A binder for this site on the YD repeat-containing protein from Glycomycetaceae faces a mixed chemical problem. The target presents a helix in which charged side chains surround a tryptophan and two glycines, and beside it a strand with aromatic and aliphatic side chains. The binder must cover the nonpolar surface without leaving buried polar groups unpaired.

Target sequence: MTWTWHFTDASGEPVEAPEGGDHSNQGDAESWLGEIWRDLAEEGAVMAILKEDDRTEYEMPLTSPE

Starting minibinder, 89 residues: MKAIFEIDGYEAEIDLSDSGKSALVRLRDLKTGKIIEVNVSDNDDQFFYYSKKNDSYMFRFKKDGIQFFAIVAIEDGELTVMGMEAVLN

In silico complex, binder last:
Amino acid sequence: MTWTWHFTDASGEPVEAPEGGDHSNQGDAESWLGEIWRDLAEEGAVMAILKEDDRTEYEMPLTSPE
Amino acid sequence: MKAIFEIDGYEAEIDLSDSGKSALVRLRDLKTGKIIEVNVSDNDDQFFYYSKKNDSYMFRFKKDGIQFFAIVAIEDGELTVMGMEAVLN
């Protein structure tokens, strides 16, 4: 099982993540996002989608309500 | 350190522990008044992570049919929400 993140901007277009996108478990994937979420937000990412193989585990906004 | 936010029909009170390795989260359903309280830390059932680079915390728990996710940062000595979602099953 491979855990991956997928990011989109406000238009719904993909935002490319830095290296380290594949993880063997959910906790490692989430720790990785905790380290880079600000870099991705600065590149325009507004949504982060966590998948286990082809299954979406959850989707999380990367912006404050304002 | 403590802050209160409103999201998805809940009032979320987030109280970071002095150690920075856990947070006490209280969710109050604004329609029913139901309260769910979880001390979230990094364990088999929960996720809690501090990034020194970002001075931020990312955490997740599931309780009573609710899955709660948050990214909160410390800015100017206060907690600021950078991402938050509560999902009711």

All complexes described here are models, and the binding outcomes are predicted from them rather than measured.

The starting binder meets the target mainly through strands 5 to 8. Binder Phe47, Tyr49 and Met58 lie against the helix, while binder Lys53, Arg60 and Glu75 form salt bridges with target Asp39, Glu30 and Arg38, respectively. Each trial modifies the best design so far, called the baseline, and is compared with it.

## Trial 1: F47Y and R60P

With F47Y and R60P together, predicted affinity decreases sharply. In the baseline, binder Phe47 rests on target Gly27, Glu30 and Ser31, and binder Arg60 pairs with that same glutamate. The variant cannot be placed reliably on the target. Proline removes the charge and may disrupt strand 6, since it lacks a backbone NH, but the two effects are not separated. Neither edit is kept.

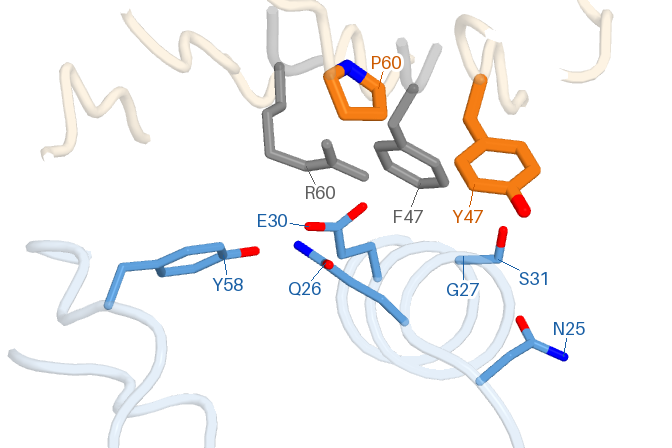
F47Y and R60P near target Gly27, Glu30 and Ser31, with old side chains in gray, new ones in orange and target residues in blue. Only one of the repeated predictions is pictured each time, with dashes for its possible hydrogen bonds; the text goes by what most predictions agree on, which may be fewer bonds.

## Trial 2: K53N

The loop edit K53N leaves predicted affinity essentially unchanged. The salt bridge to target Asp39 disappears, and asparagine only grazes target Glu35. This ion pair probably contributes little, as is common where water competes for the charges. The baseline retains lysine.

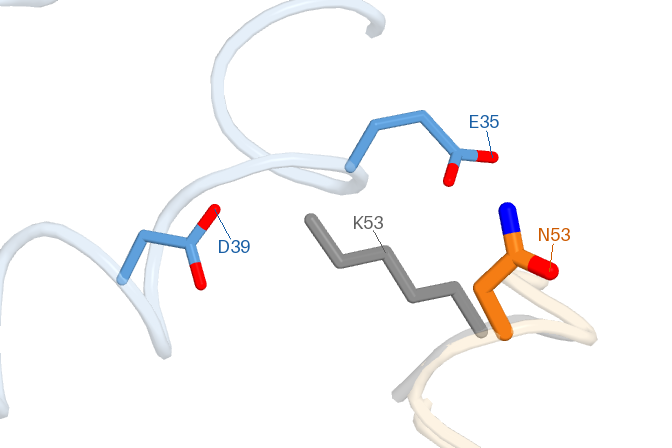
K53N beside target Glu35 and Asp39.

## Trial 3: E85T

E85T, in strand 8, is superior by the score. Glutamate hardly reaches target Glu59 and Pro61, whereas threonine packs against target Tyr58 and Met60 and hydrogen-bonds to the Glu59 backbone. A short, β-branched residue plausibly suits this strand, offering a methyl and a hydroxyl group while removing a negative charge near an acidic neighbor. Binder Ile7 also gains contact with target Pro61, and binder Gln67 a hydrogen bond to target Gln26. This variant becomes the baseline.

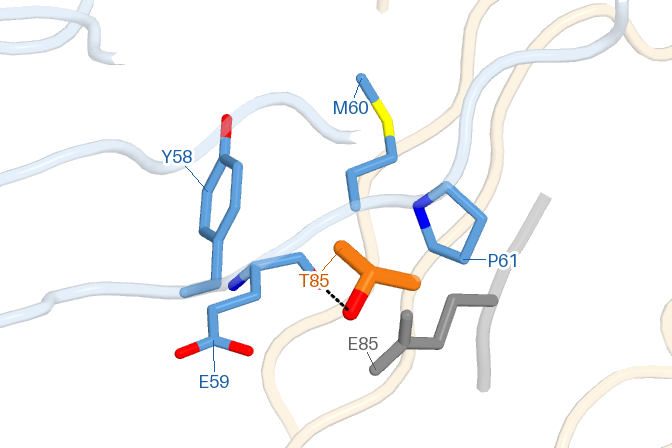
E85T with target Tyr58, Glu59, Met60 and Pro61.

## Trial 4: F69L

Predicted affinity holds steady with F69L in strand 7. Phenylalanine contacts target Glu30, Tyr58 and Met60, and leucine keeps only Tyr58. New contacts elsewhere, including binder Tyr49 with target Gly34, may compensate. The ring appears dispensable, but the edit is not adopted.

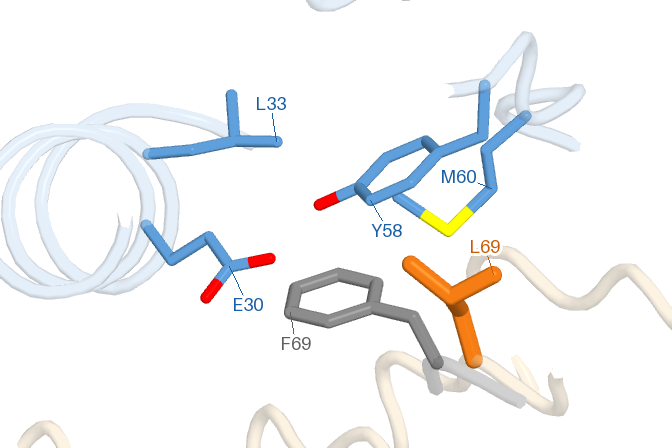
F69L among target Glu30, Leu33, Tyr58 and Met60.

## Trial 5: G83N and T85E

The strand 8 pair G83N and T85E is far inferior by the score and is discarded. Restoring glutamate forfeits the packing on target Tyr58 and Met60 and the bond to the Glu59 backbone. Asparagine, like the glycine it replaces, only skims the target around Pro61 and Thr63. Reversing trial 3 probably explains part of the loss, and G83N may add to it.

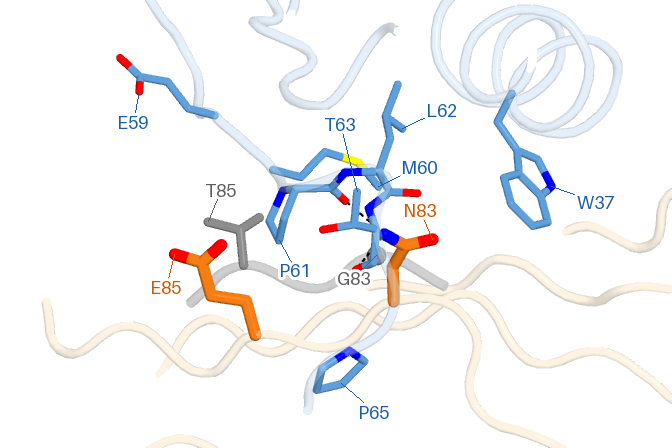
G83N and T85E along target Glu59 to Thr63.

## Trial 6: A73Y and G83Y

Predicted affinity decreases when A73Y and G83Y are combined. Binder Tyr83 gains packing against target Met60 and Leu62, but Tyr73 in strand 7 finds no stable partner where alanine lightly met target Trp37 and Arg38. Binder Ile71 also loses target Leu33. Two large rings may hinder a close fit, although neither can be blamed alone. The baseline stands.

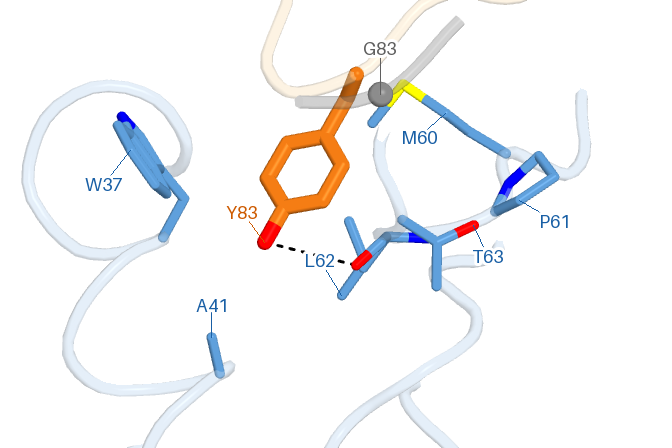
G83Y near target Met60, Pro61, Leu62 and Thr63.

## Trial 7: M84L

M84L, in strand 8, is inferior by the score. Methionine brushes target Met60 and Pro61, while leucine packs against target Pro65. Meanwhile, the backbone of binder Val81 loses its hydrogen bond to target Thr63, and binder Val87 leaves target Tyr58. The new contact may come at the expense of the strand's overall seating, and methionine stays.

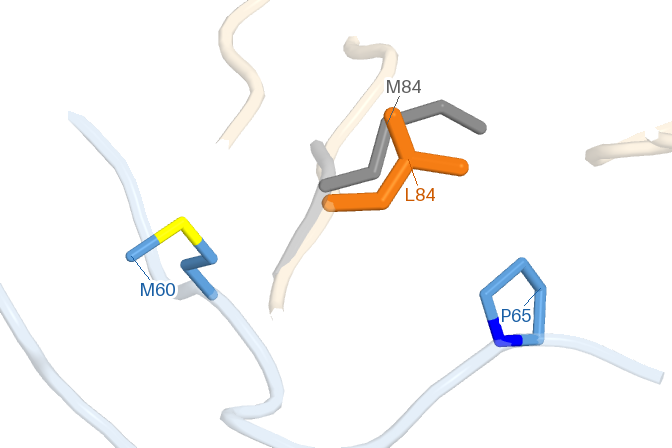
M84L with target Met60 and Pro65.

## Trial 8: Q67L

With Q67L in strand 7, predicted affinity decreases. Leucine preserves the packing on target Tyr58 but cannot reproduce glutamine's hydrogen bonds to target Gln26 and Glu57. This suggests that the amide supplies something nonpolar contact cannot replace. The edit is dropped.

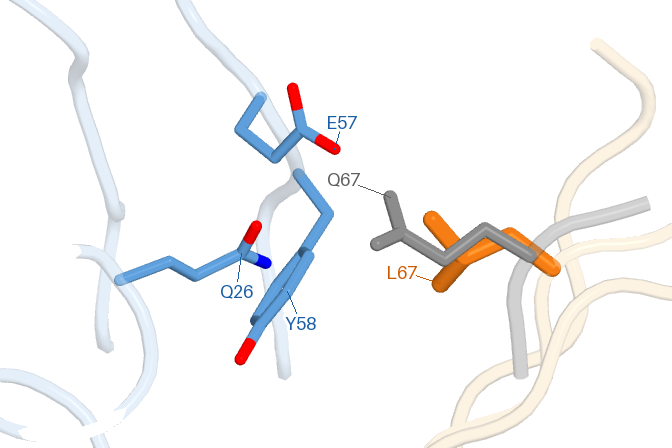
Q67L with target Gln26, Glu57 and Tyr58.

## Trial 9: M84E

The M84E variant is inferior by the score and is set aside. Both side chains make only marginal contact with target Met60 and Pro61, so direct contacts do not explain the result. The cost may be indirect, as hydrogen bonds are lost from binder Gln67 to target Gln26 and from the binder Val81 backbone to target Thr63.

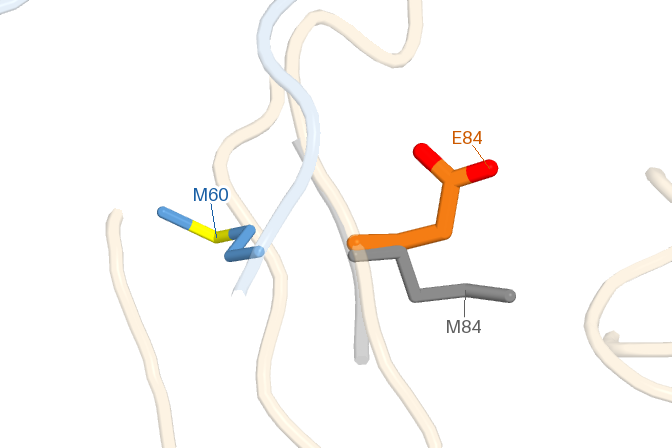
M84E beside target Met60.

## Trial 10: Y49F and R60L

Together, Y49F and R60L decrease predicted affinity. Binder Phe49 still lies on the helix but lacks the hydroxyl that bonded to target Glu35. Binder Leu60 contacts target Tyr58, giving up arginine's packing on target Gln26 and Glu30 and its salt bridge to the latter. Each edit deprives a carboxylate of a partner, so either could contribute. Neither is carried forward.

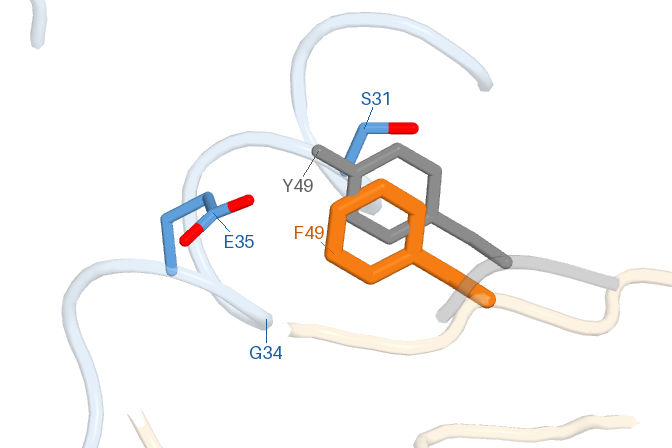
Y49F against target Ser31, Gly34 and Glu35.

## Trial 11: Q67N

Q67N is inferior by the score. Asparagine keeps the amide but is one methylene shorter, and faint contact with target Glu57 replaces both hydrogen bonds and the packing on target Tyr58. Binder Thr85 also loses its bond to the target backbone. Taken with Q67L, this implies that the position needs both reach and polarity. Glutamine remains.

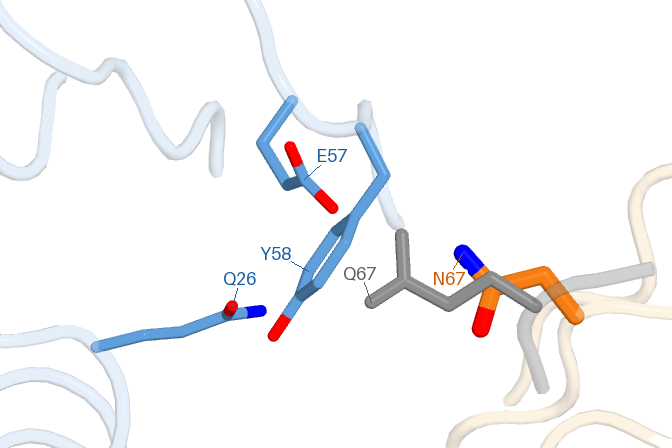
Q67N near target Gln26, Glu57 and Tyr58.

## Trial 12: M84F

M84F is level with the baseline by the score and is not adopted. Phenylalanine, like methionine, scarcely meets target Met60 and Pro61, and several contacts elsewhere lapse without evident cost. The contacts do not clearly explain why this ring is tolerated when leucine and glutamate are not.

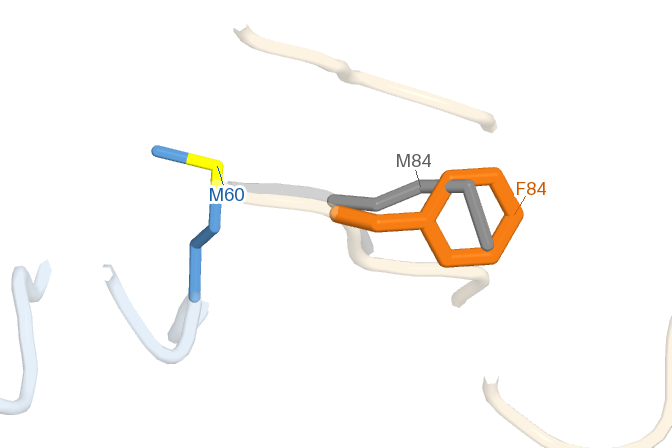
M84F next to target Met60.

## Trial 13: Y50R

Y50R, in strand 5, has no appreciable effect on predicted affinity. Either residue makes only glancing contact with target Glu35, and arginine forms no salt bridge. An opposite charge nearby seems insufficient without the geometry to pair. Tyrosine is retained.

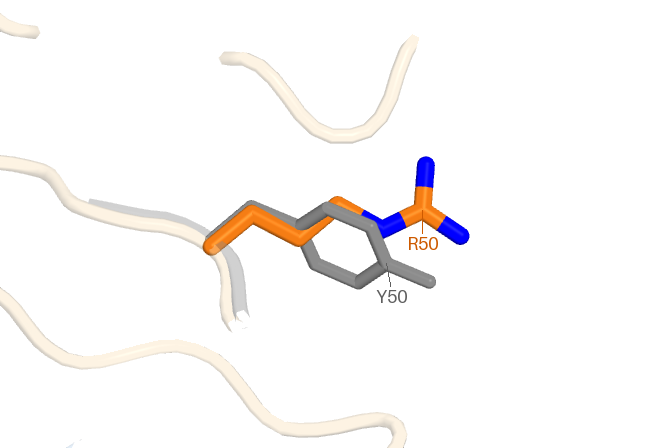
Y50R, with no target residue close enough to be drawn.

## Trial 14: S51Y and M58H

Predicted affinity decreases with S51Y and M58H. Binder Tyr51 trades serine's hydrogen bonds to target Gly34 and Glu35 for bonds to target Ser31 and packing along the helix. Binder His58 keeps methionine's contact with target Gly34 and adds packing and a hydrogen bond with target Trp37. However, binder Tyr49 loses its contact with target Ser31 and its bond to Glu35. The added bulk may displace existing interactions, and both edits are rejected.

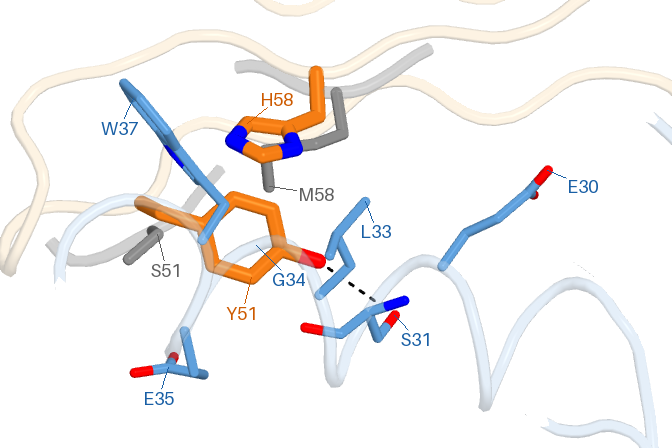
S51Y and M58H with target Ser31, Gly34, Glu35 and Trp37.

## Trial 15: F5H and M82I

Predicted affinity increases with F5H and M82I, and both enter the baseline. Binder position 5, in strand 1, has no persistent target contact before or after. Binder Ile82 preserves methionine's packing on target Trp37 and the backbone hydrogen bonds with target Thr63. These contacts leave the gain unexplained. Isoleucine's preference for β structure may steady strand 8, but neither edit is tested alone.

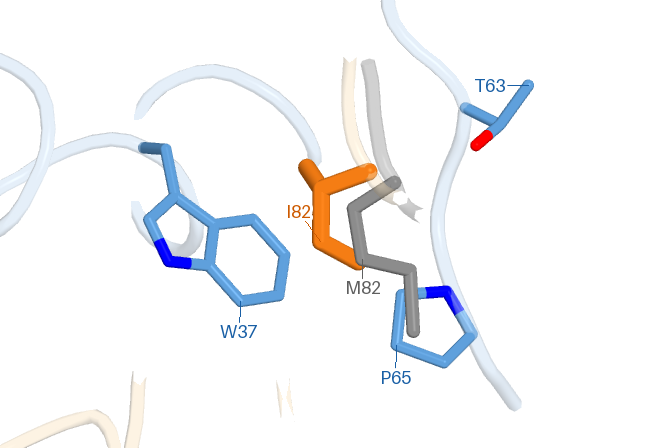
M82I with target Trp37, Thr63 and Pro65.

## Trial 16: R60L

On its own, R60L is inferior by the score. Leucine gives up the salt bridge to target Glu30 and the packing on target Gln26, and binder Phe47 loses contact with target Gly27 and Glu30. Arginine, which is kept, probably both pairs the charge and helps seat the adjacent strand. This agrees with trials 1 and 10.

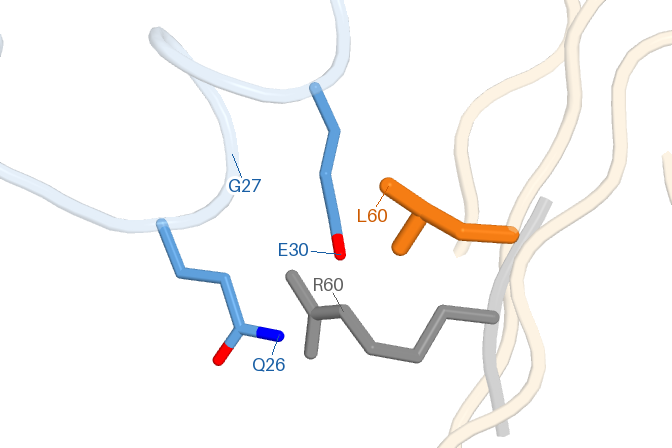
R60L near target Gln26, Gly27 and Glu30.

## Trial 17: I71V

I71V, in strand 7, leaves predicted affinity about where it was. Isoleucine contacts target Leu33 and Met60, whereas valine contacts target Trp37. One hydrophobic contact apparently substitutes for the others within the same patch. The baseline keeps isoleucine.

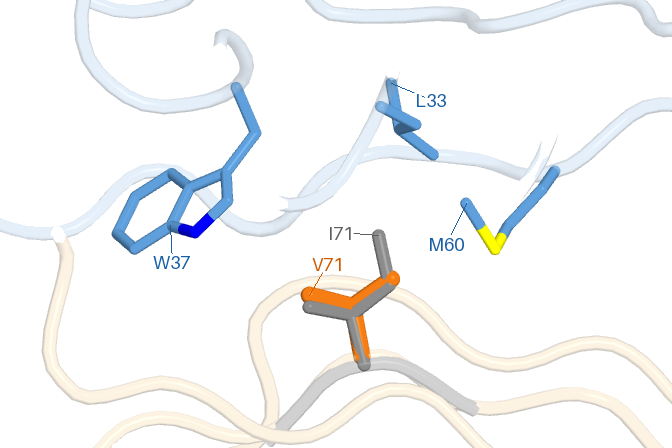
I71V among target Leu33, Trp37 and Met60.

## Trial 18: F69V

F69V is superior by the score and is carried forward. Valine retains target Tyr58 and Met60 while releasing Glu30. Binder Tyr49 gains contact with target Gly34, binder Met58 reaches target Trp5, and the binder Asn54 backbone bonds to target Arg38, although two hydrogen bonds are lost elsewhere. A compact, strand-favoring residue may let the sheet settle better. Leucine, neutral on an earlier baseline, lacks β-branching and did not retain target Met60.

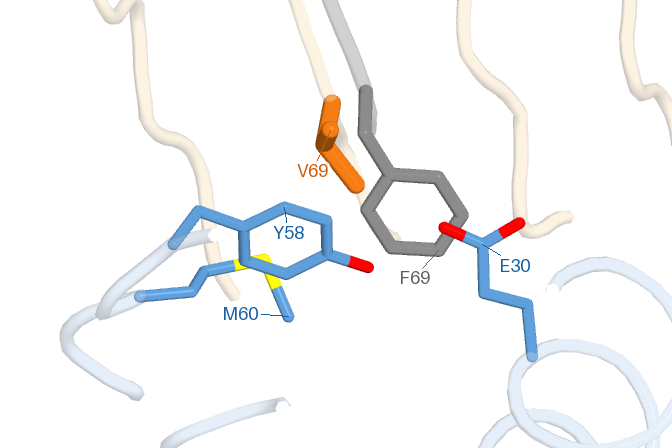
F69V with target Glu30, Tyr58 and Met60.

## Trial 19: F47V and Y50R

The combination of F47V and Y50R is comparable to the baseline by the score. Valine only brushes target Gly27, Glu30 and Ser31, which phenylalanine covered, and binder Arg50 again stays marginal to target Glu35. New packing, such as binder Gln67 on target Tyr58, may offset the missing ring. Neither edit is kept.

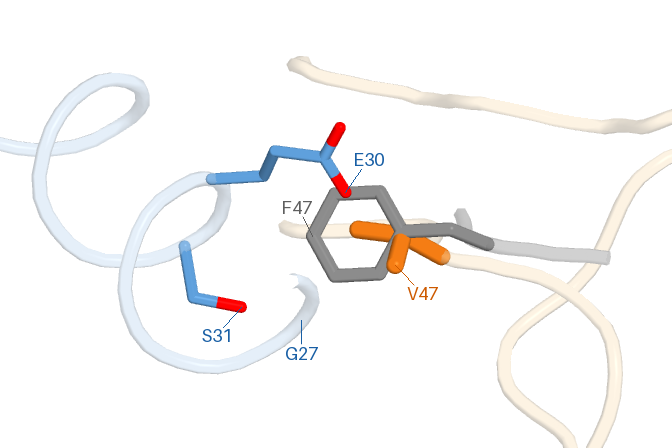
F47V opposite target Gly27, Glu30 and Ser31.

## The final design and the target's preferences

The best design overall comes from trial 18 and carries F5H, F69V, M82I and E85T. It is far superior to the start by the score, and its interface is modeled with confidence.

Final sequence: MKAIHEIDGYEAEIDLSDSGKSALVRLRDLKTGKIIEVNVSDNDDQFFYYSKKNDSYMFRFKKDGIQFVAIVAIEDGELTVIGMTAVLN

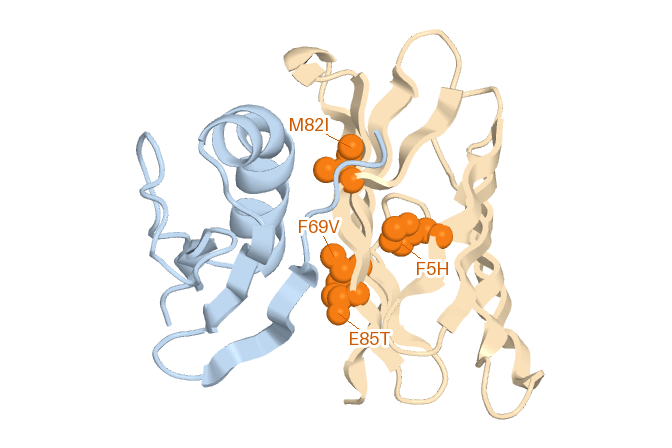
The final complex, with the target in pale blue, the binder in pale orange and side chains that differ from the start as orange spheres.

Against target Tyr58 and Met60, the predictions favor compact, β-branched binder residues: valine at 69, and at 85 a threonine that also bonds to the target backbone. Binder Ile71 and Ile82 provide nonpolar cover for target Trp37, with valine tolerated at 71. The benefit of Ile82 is seen only together with His5.

At the polar sites, the predictions favor side chains long enough to reach their partners: binder Arg60 for target Glu30, and binder Gln67 for target Gln26 and Glu57. Binder Tyr49 and Ser51 offer hydroxyls to target Glu35, although the evidence for them comes from paired edits. Binder positions 47, 50 and 53 appear more permissive.

The predictions disfavor removing the charge at binder position 60, shortening or removing the amide side chain at 67, and placing glutamate at 85 or either leucine or glutamate at 84. They also argue against the bulky pairs tried at 51 and 58 and at 73 and 83, where new contacts come with the loss of established ones.